A nanobody against a Pseudomonas iron ABC transporter substrate-binding protein

A site made of both helix and loop poses a mixed chemical problem: greasy side chains lie beside polar ones and exposed backbone, and a binder has to cover the former without stranding the latter away from water. Here that site belonged to an iron ABC transporter substrate-binding protein from Pseudomonas, and the binder was a nanobody. All structures and binding outcomes were computed, and none was measured.

The target sequence was: MRNLIPALALMVAVLAGCQSGPSPQEQAEQNLWVSQVLHQIALFKTFPEEARVRNLHGIVKVAFVLDAKGNLLRQRITEHSGSPLFLAVAQQIVTDASPMPAPPSWVLENGEIEVVAPFVFVPGEDPCGLCQ

The starting nanobody, numbered sequentially rather than by an antibody scheme, was: EVQLVESGGGLVQAGGSLRLSCAASGRTVSDLLTGWFRQAPGKERTFVARITPGDGSTYYADSVKGRFTISRDNAKNTVYLQMNSLKPEDTAIYYCAAVDLSPSSPPRAYWGQGTQVTVSS

The two are predicted to dock like this:
């Protein structure tokens, strides 16, 4: 039984637009918010049927910008490897997850925050906690 | 452990209506981000609608806005999808899904088994 969990469980948001030196309480609020973003994104995670049939793999890093209410303003791919089929998939996941949980007001710069998330696509994995 | 059971699918003519139900157990449904997804034959599963935990804010895919309504009945621990003005392109297996946003939970979605909706012209 070979069930490898896709890497979306790894921390994804740390690098965006954060102010230097948040207090411990602010760090906890940011960690909670990042966790909520990751949990919401997991609901929209998909593995394309064409990629499954062709046994393709890939990694896509997406930078996306949210406003004060968690609405997606823009996104871009910052890195990728493996099949280019996953480029559009990763961007669609981010689009569908919008609006995301509202960020804490103190992380915003000019009303925005940038998040960078790696999306890992490994064939043969079912990304459900329902896997035996 | 969250379990989700969909019901209410069936065959309906274009322009008609159906109401799908998603009964949840193992958790209080108002504590979960819950949504509906659908998968047409030969196509990828796509988002339809979701309802947030707590305040119950709703969000819809553009293709269903104004025609579909998601709602929640906390007393029955159930989420509904009211589908009006159905079109043949709405034909799909409809899945209920939920995720716990709490940081103490793993970031994974729970899925129902799906219910078939077929819209004939």
């Amino acid at each position: 039984m070979r069930n490898l969990i896709p890497a979306l469980a790894l921390m994804v948001a740390v690098l965006a637009g954060c102010q230097s030196g948040p207090s411990p309480q602010e760090q906890a609020e940011q960690n909670l918010w990042v966790s909520q973003v990751l949990h919401q994104i997991a609901l929209f995670k998909t593995f394309p049927e064409e990629a499954r049939v062709r046994n393709l793999h890939g990694i896509v890093k997406v930078a996306f910008v949210l406003d004060a209410k968690g609405n997606l303003l823009r996104q871009r791919i910052t890195e990728h490897s493996g099949s280019p089929l996953f480029l559009a998939v990763a961007q669609q996941i981010v689009t569908d997850a919008s609006p995301m949980p509202a960020p804490p007001s103190w992380v915003l710069e000019n009303g925005e925050i940038e998040v960078v998330a790696p999306f890992v696509f490994v064939p043969g994995e079912d990304p459900c906690g329902l896997c035996q | 452990e969250v379990q989700l059971v969909e019901s209410g699918g069936g065959l309906v003519q274009a322009g008609g209506s159906l109401r799908l139900s998603c009964a949840a157990s193992g958790r209080t449904v108002s504590d979960l981000l819950t949504g509906w997804f659908r998968q047409a034959p030969g196509k990828e599963r796509t988002f339809v609608a979701r309802i947030t935990p707590g305040d119950g804010s709703t969000y819809y895919a553009d293709s269903v806005k104004g025609r579909f309504t998601i709602s929640r009945d906390n007393a029955k621990n159930t989420v509904y999808l009211q589908m009006n003005s159905l079109k043949p392109e709405d034909t799909a297996i409809y899945y209920c899904a939920a995720v716990d946003l709490s940081p103490s939970s793993p970031p994974r979605a729970y899925w129902g088994q799906g219910t078939q909706v077929t819209v004939s012209s």

The first candidate carried L33H in CDR1, where leucine lay against the target's Gln40 and Leu43. Predicted affinity fell sharply, and the complex could not be modelled reliably. A polar ring was probably a poor substitute for a hydrocarbon against this helix.

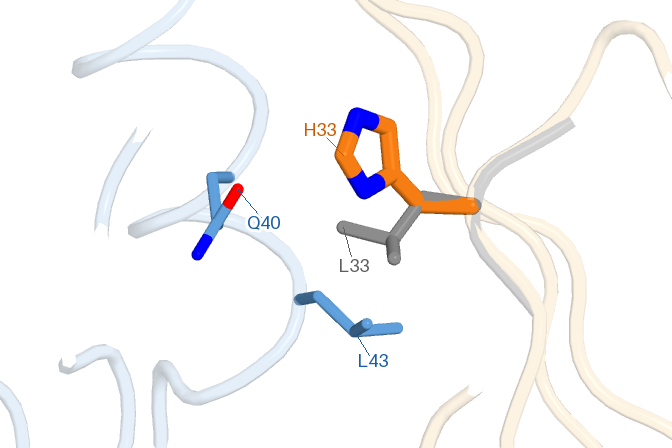
L33H laid onto the earlier pose, with the old side chain gray, the new one orange, and target Gln40 and Leu43 blue. Throughout, dashed lines are the polar contacts of just the one model drawn; the description keeps to bonds found in a majority of the models.

The next candidate combined L33I at the same spot with P103H and P107A in CDR3, whose prolines touched target Leu32 and His39, respectively. It greatly underperformed the start in silico. With no dependable pose and several mutations at once, the cause stayed open.

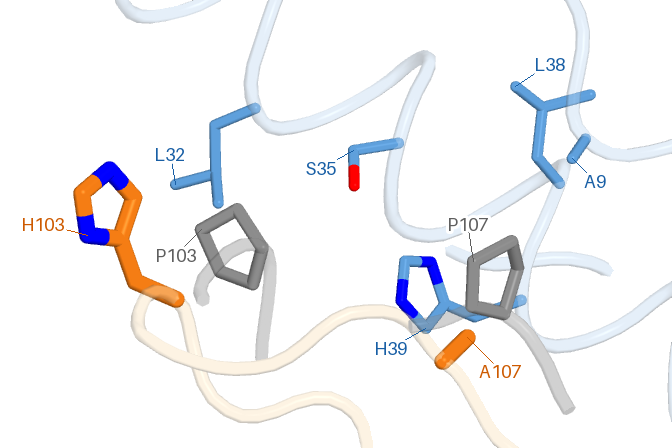
P103H and P107A overlaid on the earlier pose, near target Leu32, Ser35 and His39.

V99L, R108K and A109V came together in CDR3. Val99 had rested on target His39 and Leu43, Arg108 had no lasting contact, and Ala109 grazed Leu43. Predicted affinity rose, making this the best design so far. Leu99 now met His39 and Gln40, while the binder's Leu101 left Gln40. Lys108 brushed His39, and Val109 brushed His39 and Leu43. Larger aliphatic groups may have fitted the helix better, though no single mutation could be credited.

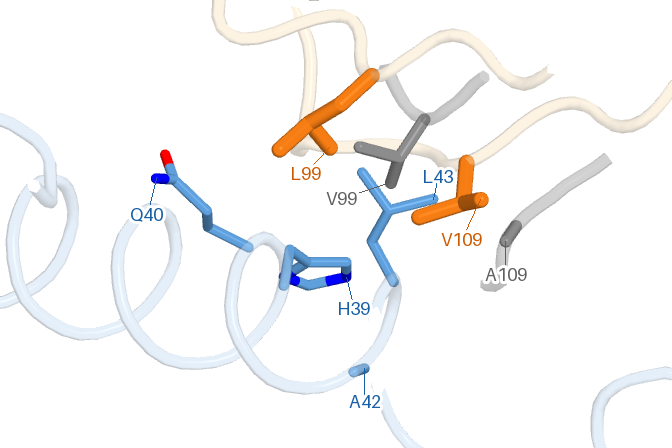
V99L and A109V beside target His39, Gln40 and Leu43.

On that background, T52Y replaced a CDR2 threonine that had no steady partner. The modelled interaction got much weaker. Tyr52 lay on target Pro99 and hydrogen-bonded to its backbone and to Gln40, but the binder's Arg45, Phe47 and Arg50 lost contacts with Thr46, Asp96 and Ala97, respectively. Accommodating the ring apparently cost more than it returned.

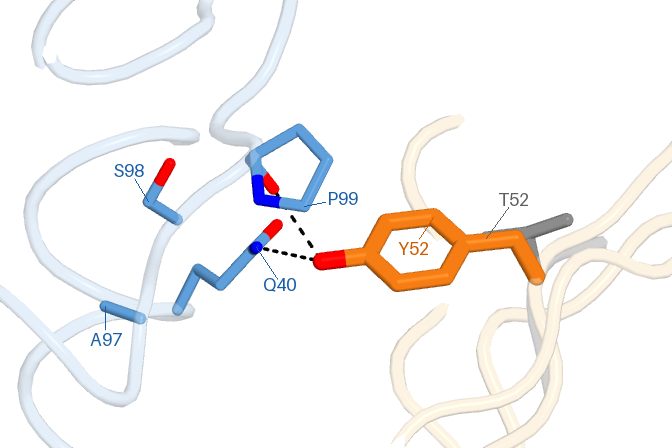
T52Y with target Gln40 and Ala97 through Pro99.

R50K changed a CDR2 arginine that leaned on target Phe44 and hydrogen-bonded to the backbone of Ala97, Ser98 and Pro99. This candidate outperformed the best design so far in silico and replaced it. Lys50 kept Phe44 but shifted its backbone bonds to Asp96, Ala97 and Ser98. Its compact ammonium group may have suited those carbonyls better than a broad guanidinium.

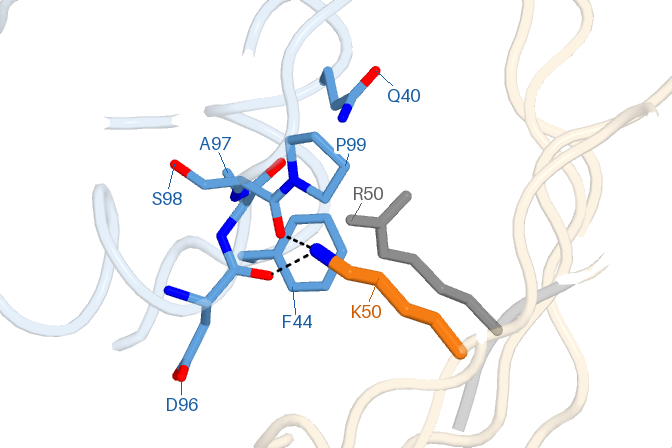
R50K with target Phe44 and Asp96 through Pro99.

With Lys50 in place, Y59V removed a CDR2 ring that rested on target Pro99. Predicted affinity decreased steeply, and no trustworthy pose emerged. Aromatic faces pack well against proline, and valine was probably too short to substitute.

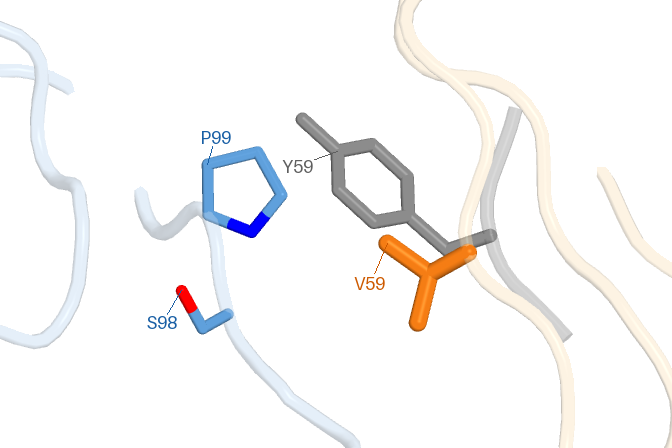
Y59V near target Ser98 and Pro99.

P103W put tryptophan where a CDR3 proline only skimmed target Leu32 and Gln36. The result was a far weaker modelled interaction with an uncertain pose. Such light contacts hardly explained the loss; perhaps the proline shaped the loop, or the indole lacked room.

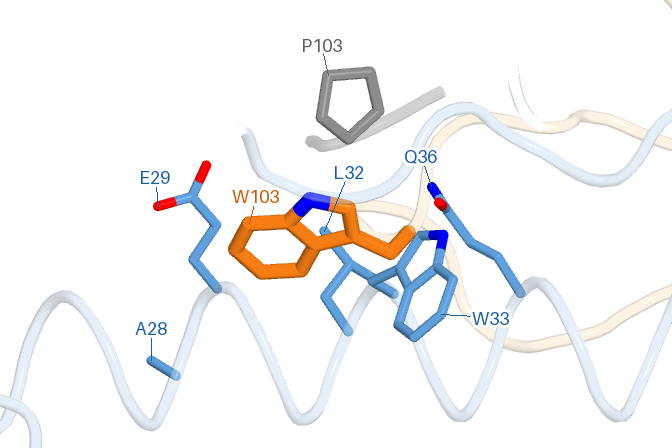
P103W placed on the earlier pose, near target Leu32, Trp33 and Gln36.

Another candidate joined Y59S, L101R and P107N. Tyr59 had covered target Pro99, Leu101 had touched Gln36 and Pro101 while bonding to Gln36 through its backbone, and Pro107 had lain along Ser35, Gln36 and His39. Predicted affinity fell a long way. Ser59 held no steady contact, Arg101 bonded to the backbone of target Met100, and Asn107 only grazed Gln36. The binder's Thr52 gained Pro99, but Arg45, Lys50 and Leu99 lost contacts. Polar replacements seemed to have loosened the packing broadly.

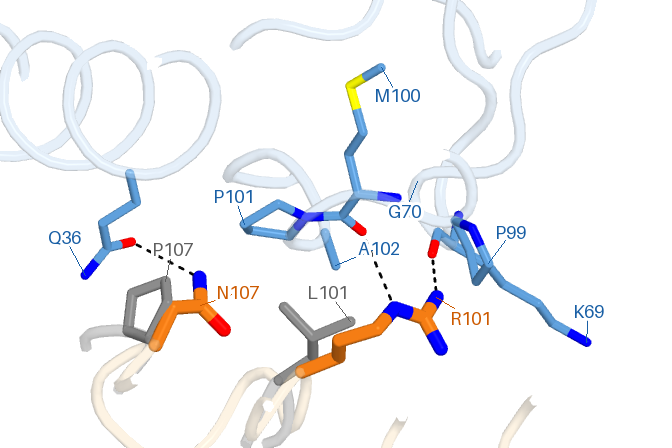
L101R and P107N, with the old binder laid onto the new pose, near target Gln36, Met100 and Pro101.

Y59N alone exchanged the ring on target Pro99 for a small amide. It underperformed badly in silico. Asn59 found no stable partner, and although the binder's Glu44 gained bonds to target Thr46 and Phe47, Leu33, Arg45 and Lys50 of the binder lost contacts. The tyrosine may have helped seat the whole nanobody.

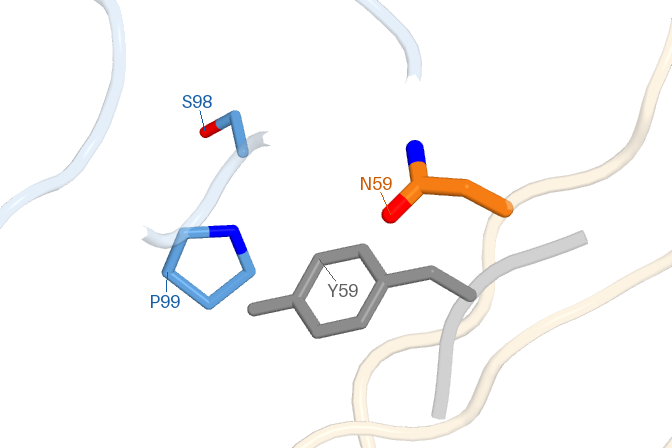
Y59N beside target Ser98 and Pro99.

Y59W, L101T and Y110V altered that same ring, the leucine on target Gln36 and Pro101, and a CDR3 tyrosine with no regular contact. A large decrease in predicted affinity followed. Trp59 still covered Pro99, joined by Thr52, whereas Thr101 kept Pro101 but lost Gln36. That loss may have mattered, although the mutations could not be separated.

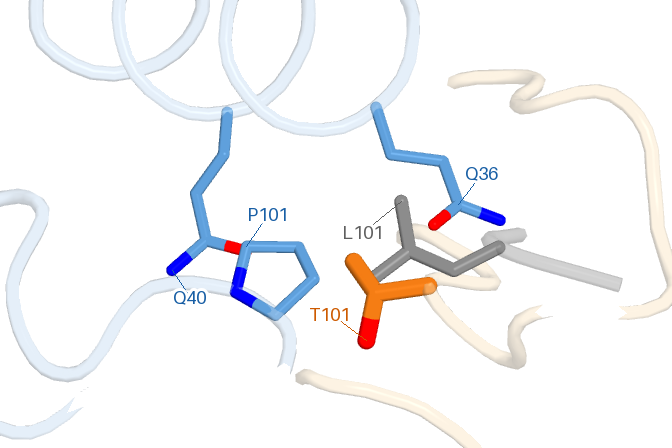
L101T with target Gln36, Gln40 and Pro101.

Y59Q, P103A and Y110F replaced the ring on target Pro99, the proline near Leu32 and Gln36, and the unengaged CDR3 tyrosine. The modelled interaction weakened greatly, leaving no reliable pose. Losing the ring at position 59 was a plausible contributor, given the single mutations there.

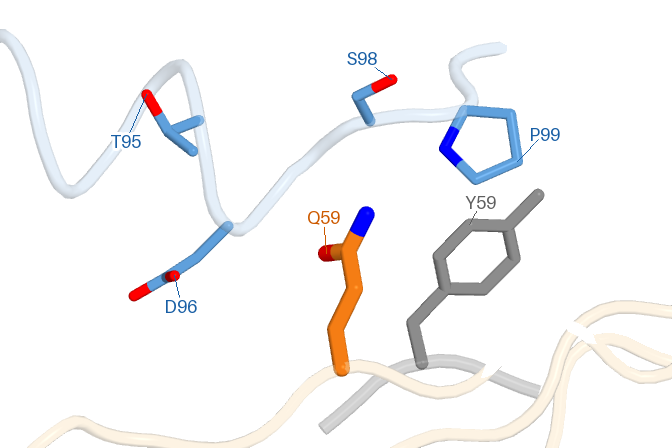
Y59Q near target Asp96, Ser98 and Pro99.

T52Y was then made in the Lys50 background, where Thr52 lightly touched target Pro99. Predicted affinity increased, and this became the best design so far. Tyr52 again lay on Pro99 and bonded to its backbone and to Gln40. The binder's Pro107 gained a backbone bond to His39 and Val109 settled onto Leu43, while Glu44 left target Phe47 and Lys50 lost Ala97. Only residue 50 distinguished this candidate from the earlier T52Y, so the tyrosine's value depended on it. Arginine, which also reached the Pro99 backbone, may have crowded the ring where lysine left room.

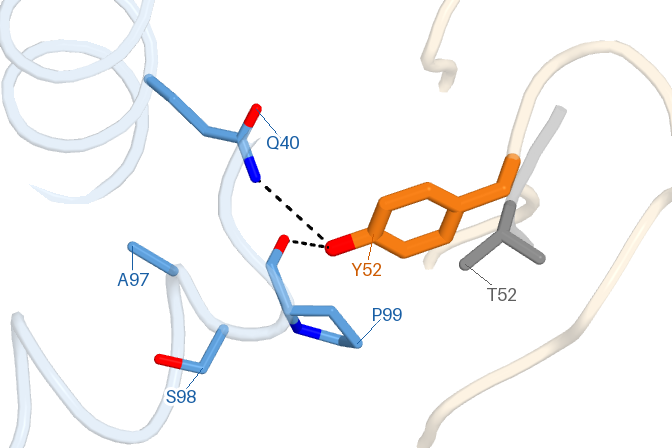
T52Y alongside target Gln40, Ala97, Ser98 and Pro99.

With Tyr52 carried forward, L33D replaced the leucine against target Gln40. Predicted affinity dropped heavily, and the binder could not be placed with confidence. As with histidine, burying a polar group here was probably costly.

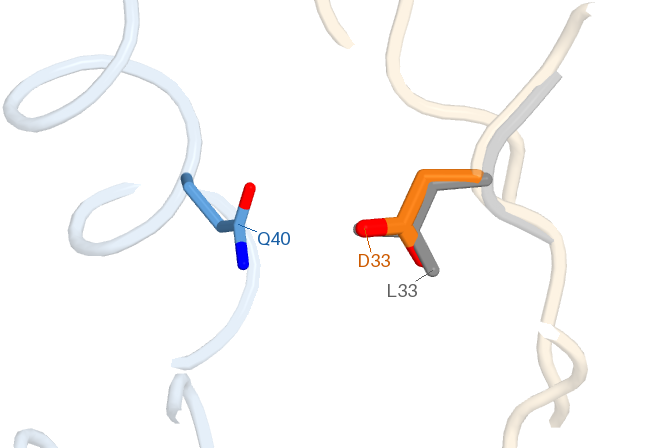
L33D superimposed on the earlier pose, beside target Gln40.

K50R, L101M and V109S changed the lysine at target Phe44, Asp96 and Ser98, the leucine at Gln36 and Pro101, and the valine on Leu43 and Leu130. This candidate underperformed by a wide margin in silico. Arg50 and Met101 kept their predecessors' contacts and Glu44 gained target Thr46, but Ser109 merely brushed Leu43. Lost hydrophobic packing, or the renewed pairing of Arg50 with Tyr52, could have been responsible.

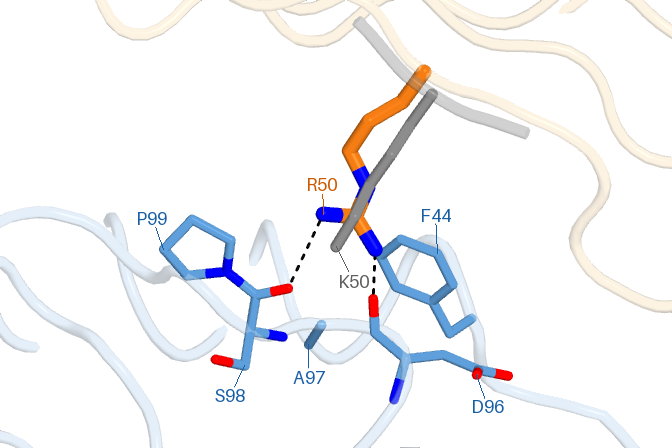
K50R with target Phe44, Asp96 and Ser98.

L33S, L101R and P107A replaced the leucine on target Gln40, the leucine on Gln36 and Pro101, and the proline along Ser35, Gln36 and His39. The modelled interaction became far weaker. No credible pose remained to explain it, though stripping several nonpolar contacts from one helix was a likely cause.

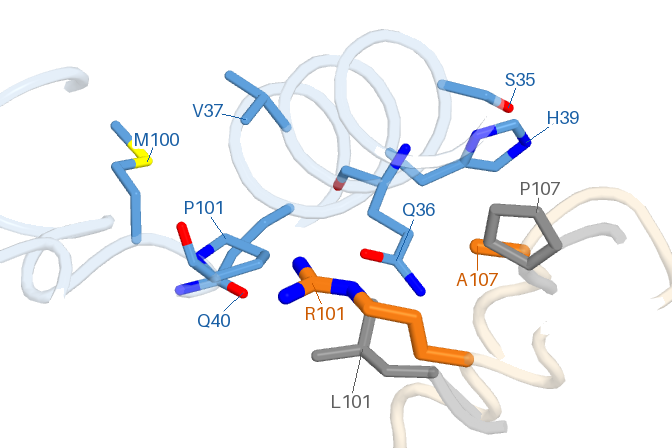
L101R and P107A laid onto the earlier pose, near target Gln36, His39 and Pro101.

Y52N shortened the residue that bridged target Gln40 and Pro99. Predicted affinity fell steeply. Asn52 scarcely reached Pro99 and made none of the tyrosine's hydrogen bonds. The binder's Lys50 regained Ala97, but Pro107 lost its bond to His39 and Val109 its packing on Leu43. Asparagine seemed too short to span the gap.

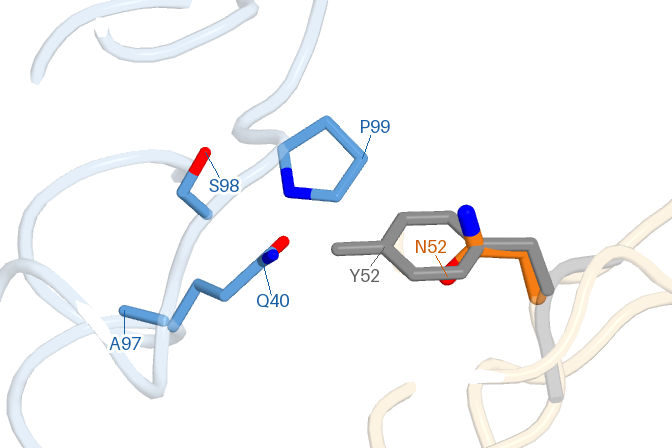
Y52N with target Gln40 and Pro99.

Y52E put a carboxylate in place of the same bridging ring. In silico, it greatly underperformed the best design so far. Glu52 lay against target Pro99 without the hydrogen bonds. Lys50 regained Ala97, Val109 left Leu43, and the binder's Glu44 traded target Pro48 and Glu49 for Phe47. Touching Pro99 was apparently insufficient without tyrosine's reach and its donor hydroxyl.

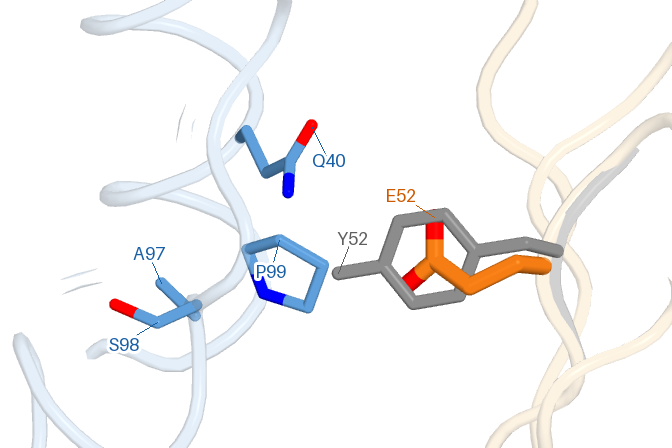
Y52E near target Gln40, Ser98 and Pro99.

The best design overall carried R50K, T52Y, V99L, R108K and A109V. It far outperformed the start in silico, with a confidently predicted interface.

Its sequence was: EVQLVESGGGLVQAGGSLRLSCAASGRTVSDLLTGWFRQAPGKERTFVAKIYPGDGSTYYADSVKGRFTISRDNAKNTVYLQMNSLKPEDTAIYYCAALDLSPSSPPKVYWGQGTQVTVSS

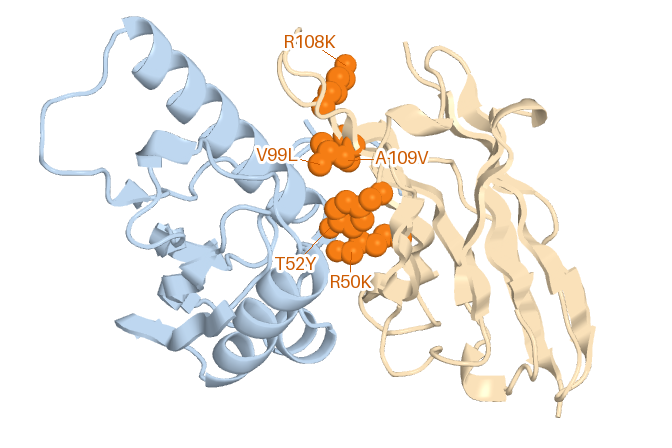
The whole final complex, with the target pale blue, the binder pale orange, and side chains that differ from the start as orange spheres.

Along the target helix from Ser35 to Phe44, the predictions favored nonpolar binder residues: Leu33, Leu99, Leu101, Pro107 and Val109, although of these only Leu33 was mutated alone. The framework supplied aromatic packing through Phe37, Phe47 and Trp111, and hydrogen bonds to the adjoining target loop through Glu44 and Arg45, none of which was varied.

Around target Asp96 to Pro99, the predictions favored a binder with lysine at 50 to meet the backbone, tyrosine at 59 to cover the proline, and tyrosine at 52 to bridge to Gln40. They disfavored polar residues at 33, small nonaromatic ones at 59, asparagine or glutamate at 52, and tryptophan at 103. They also favored treating positions 50 and 52 as a pair, since Tyr52 raised predicted affinity beside lysine and lowered it sharply beside arginine.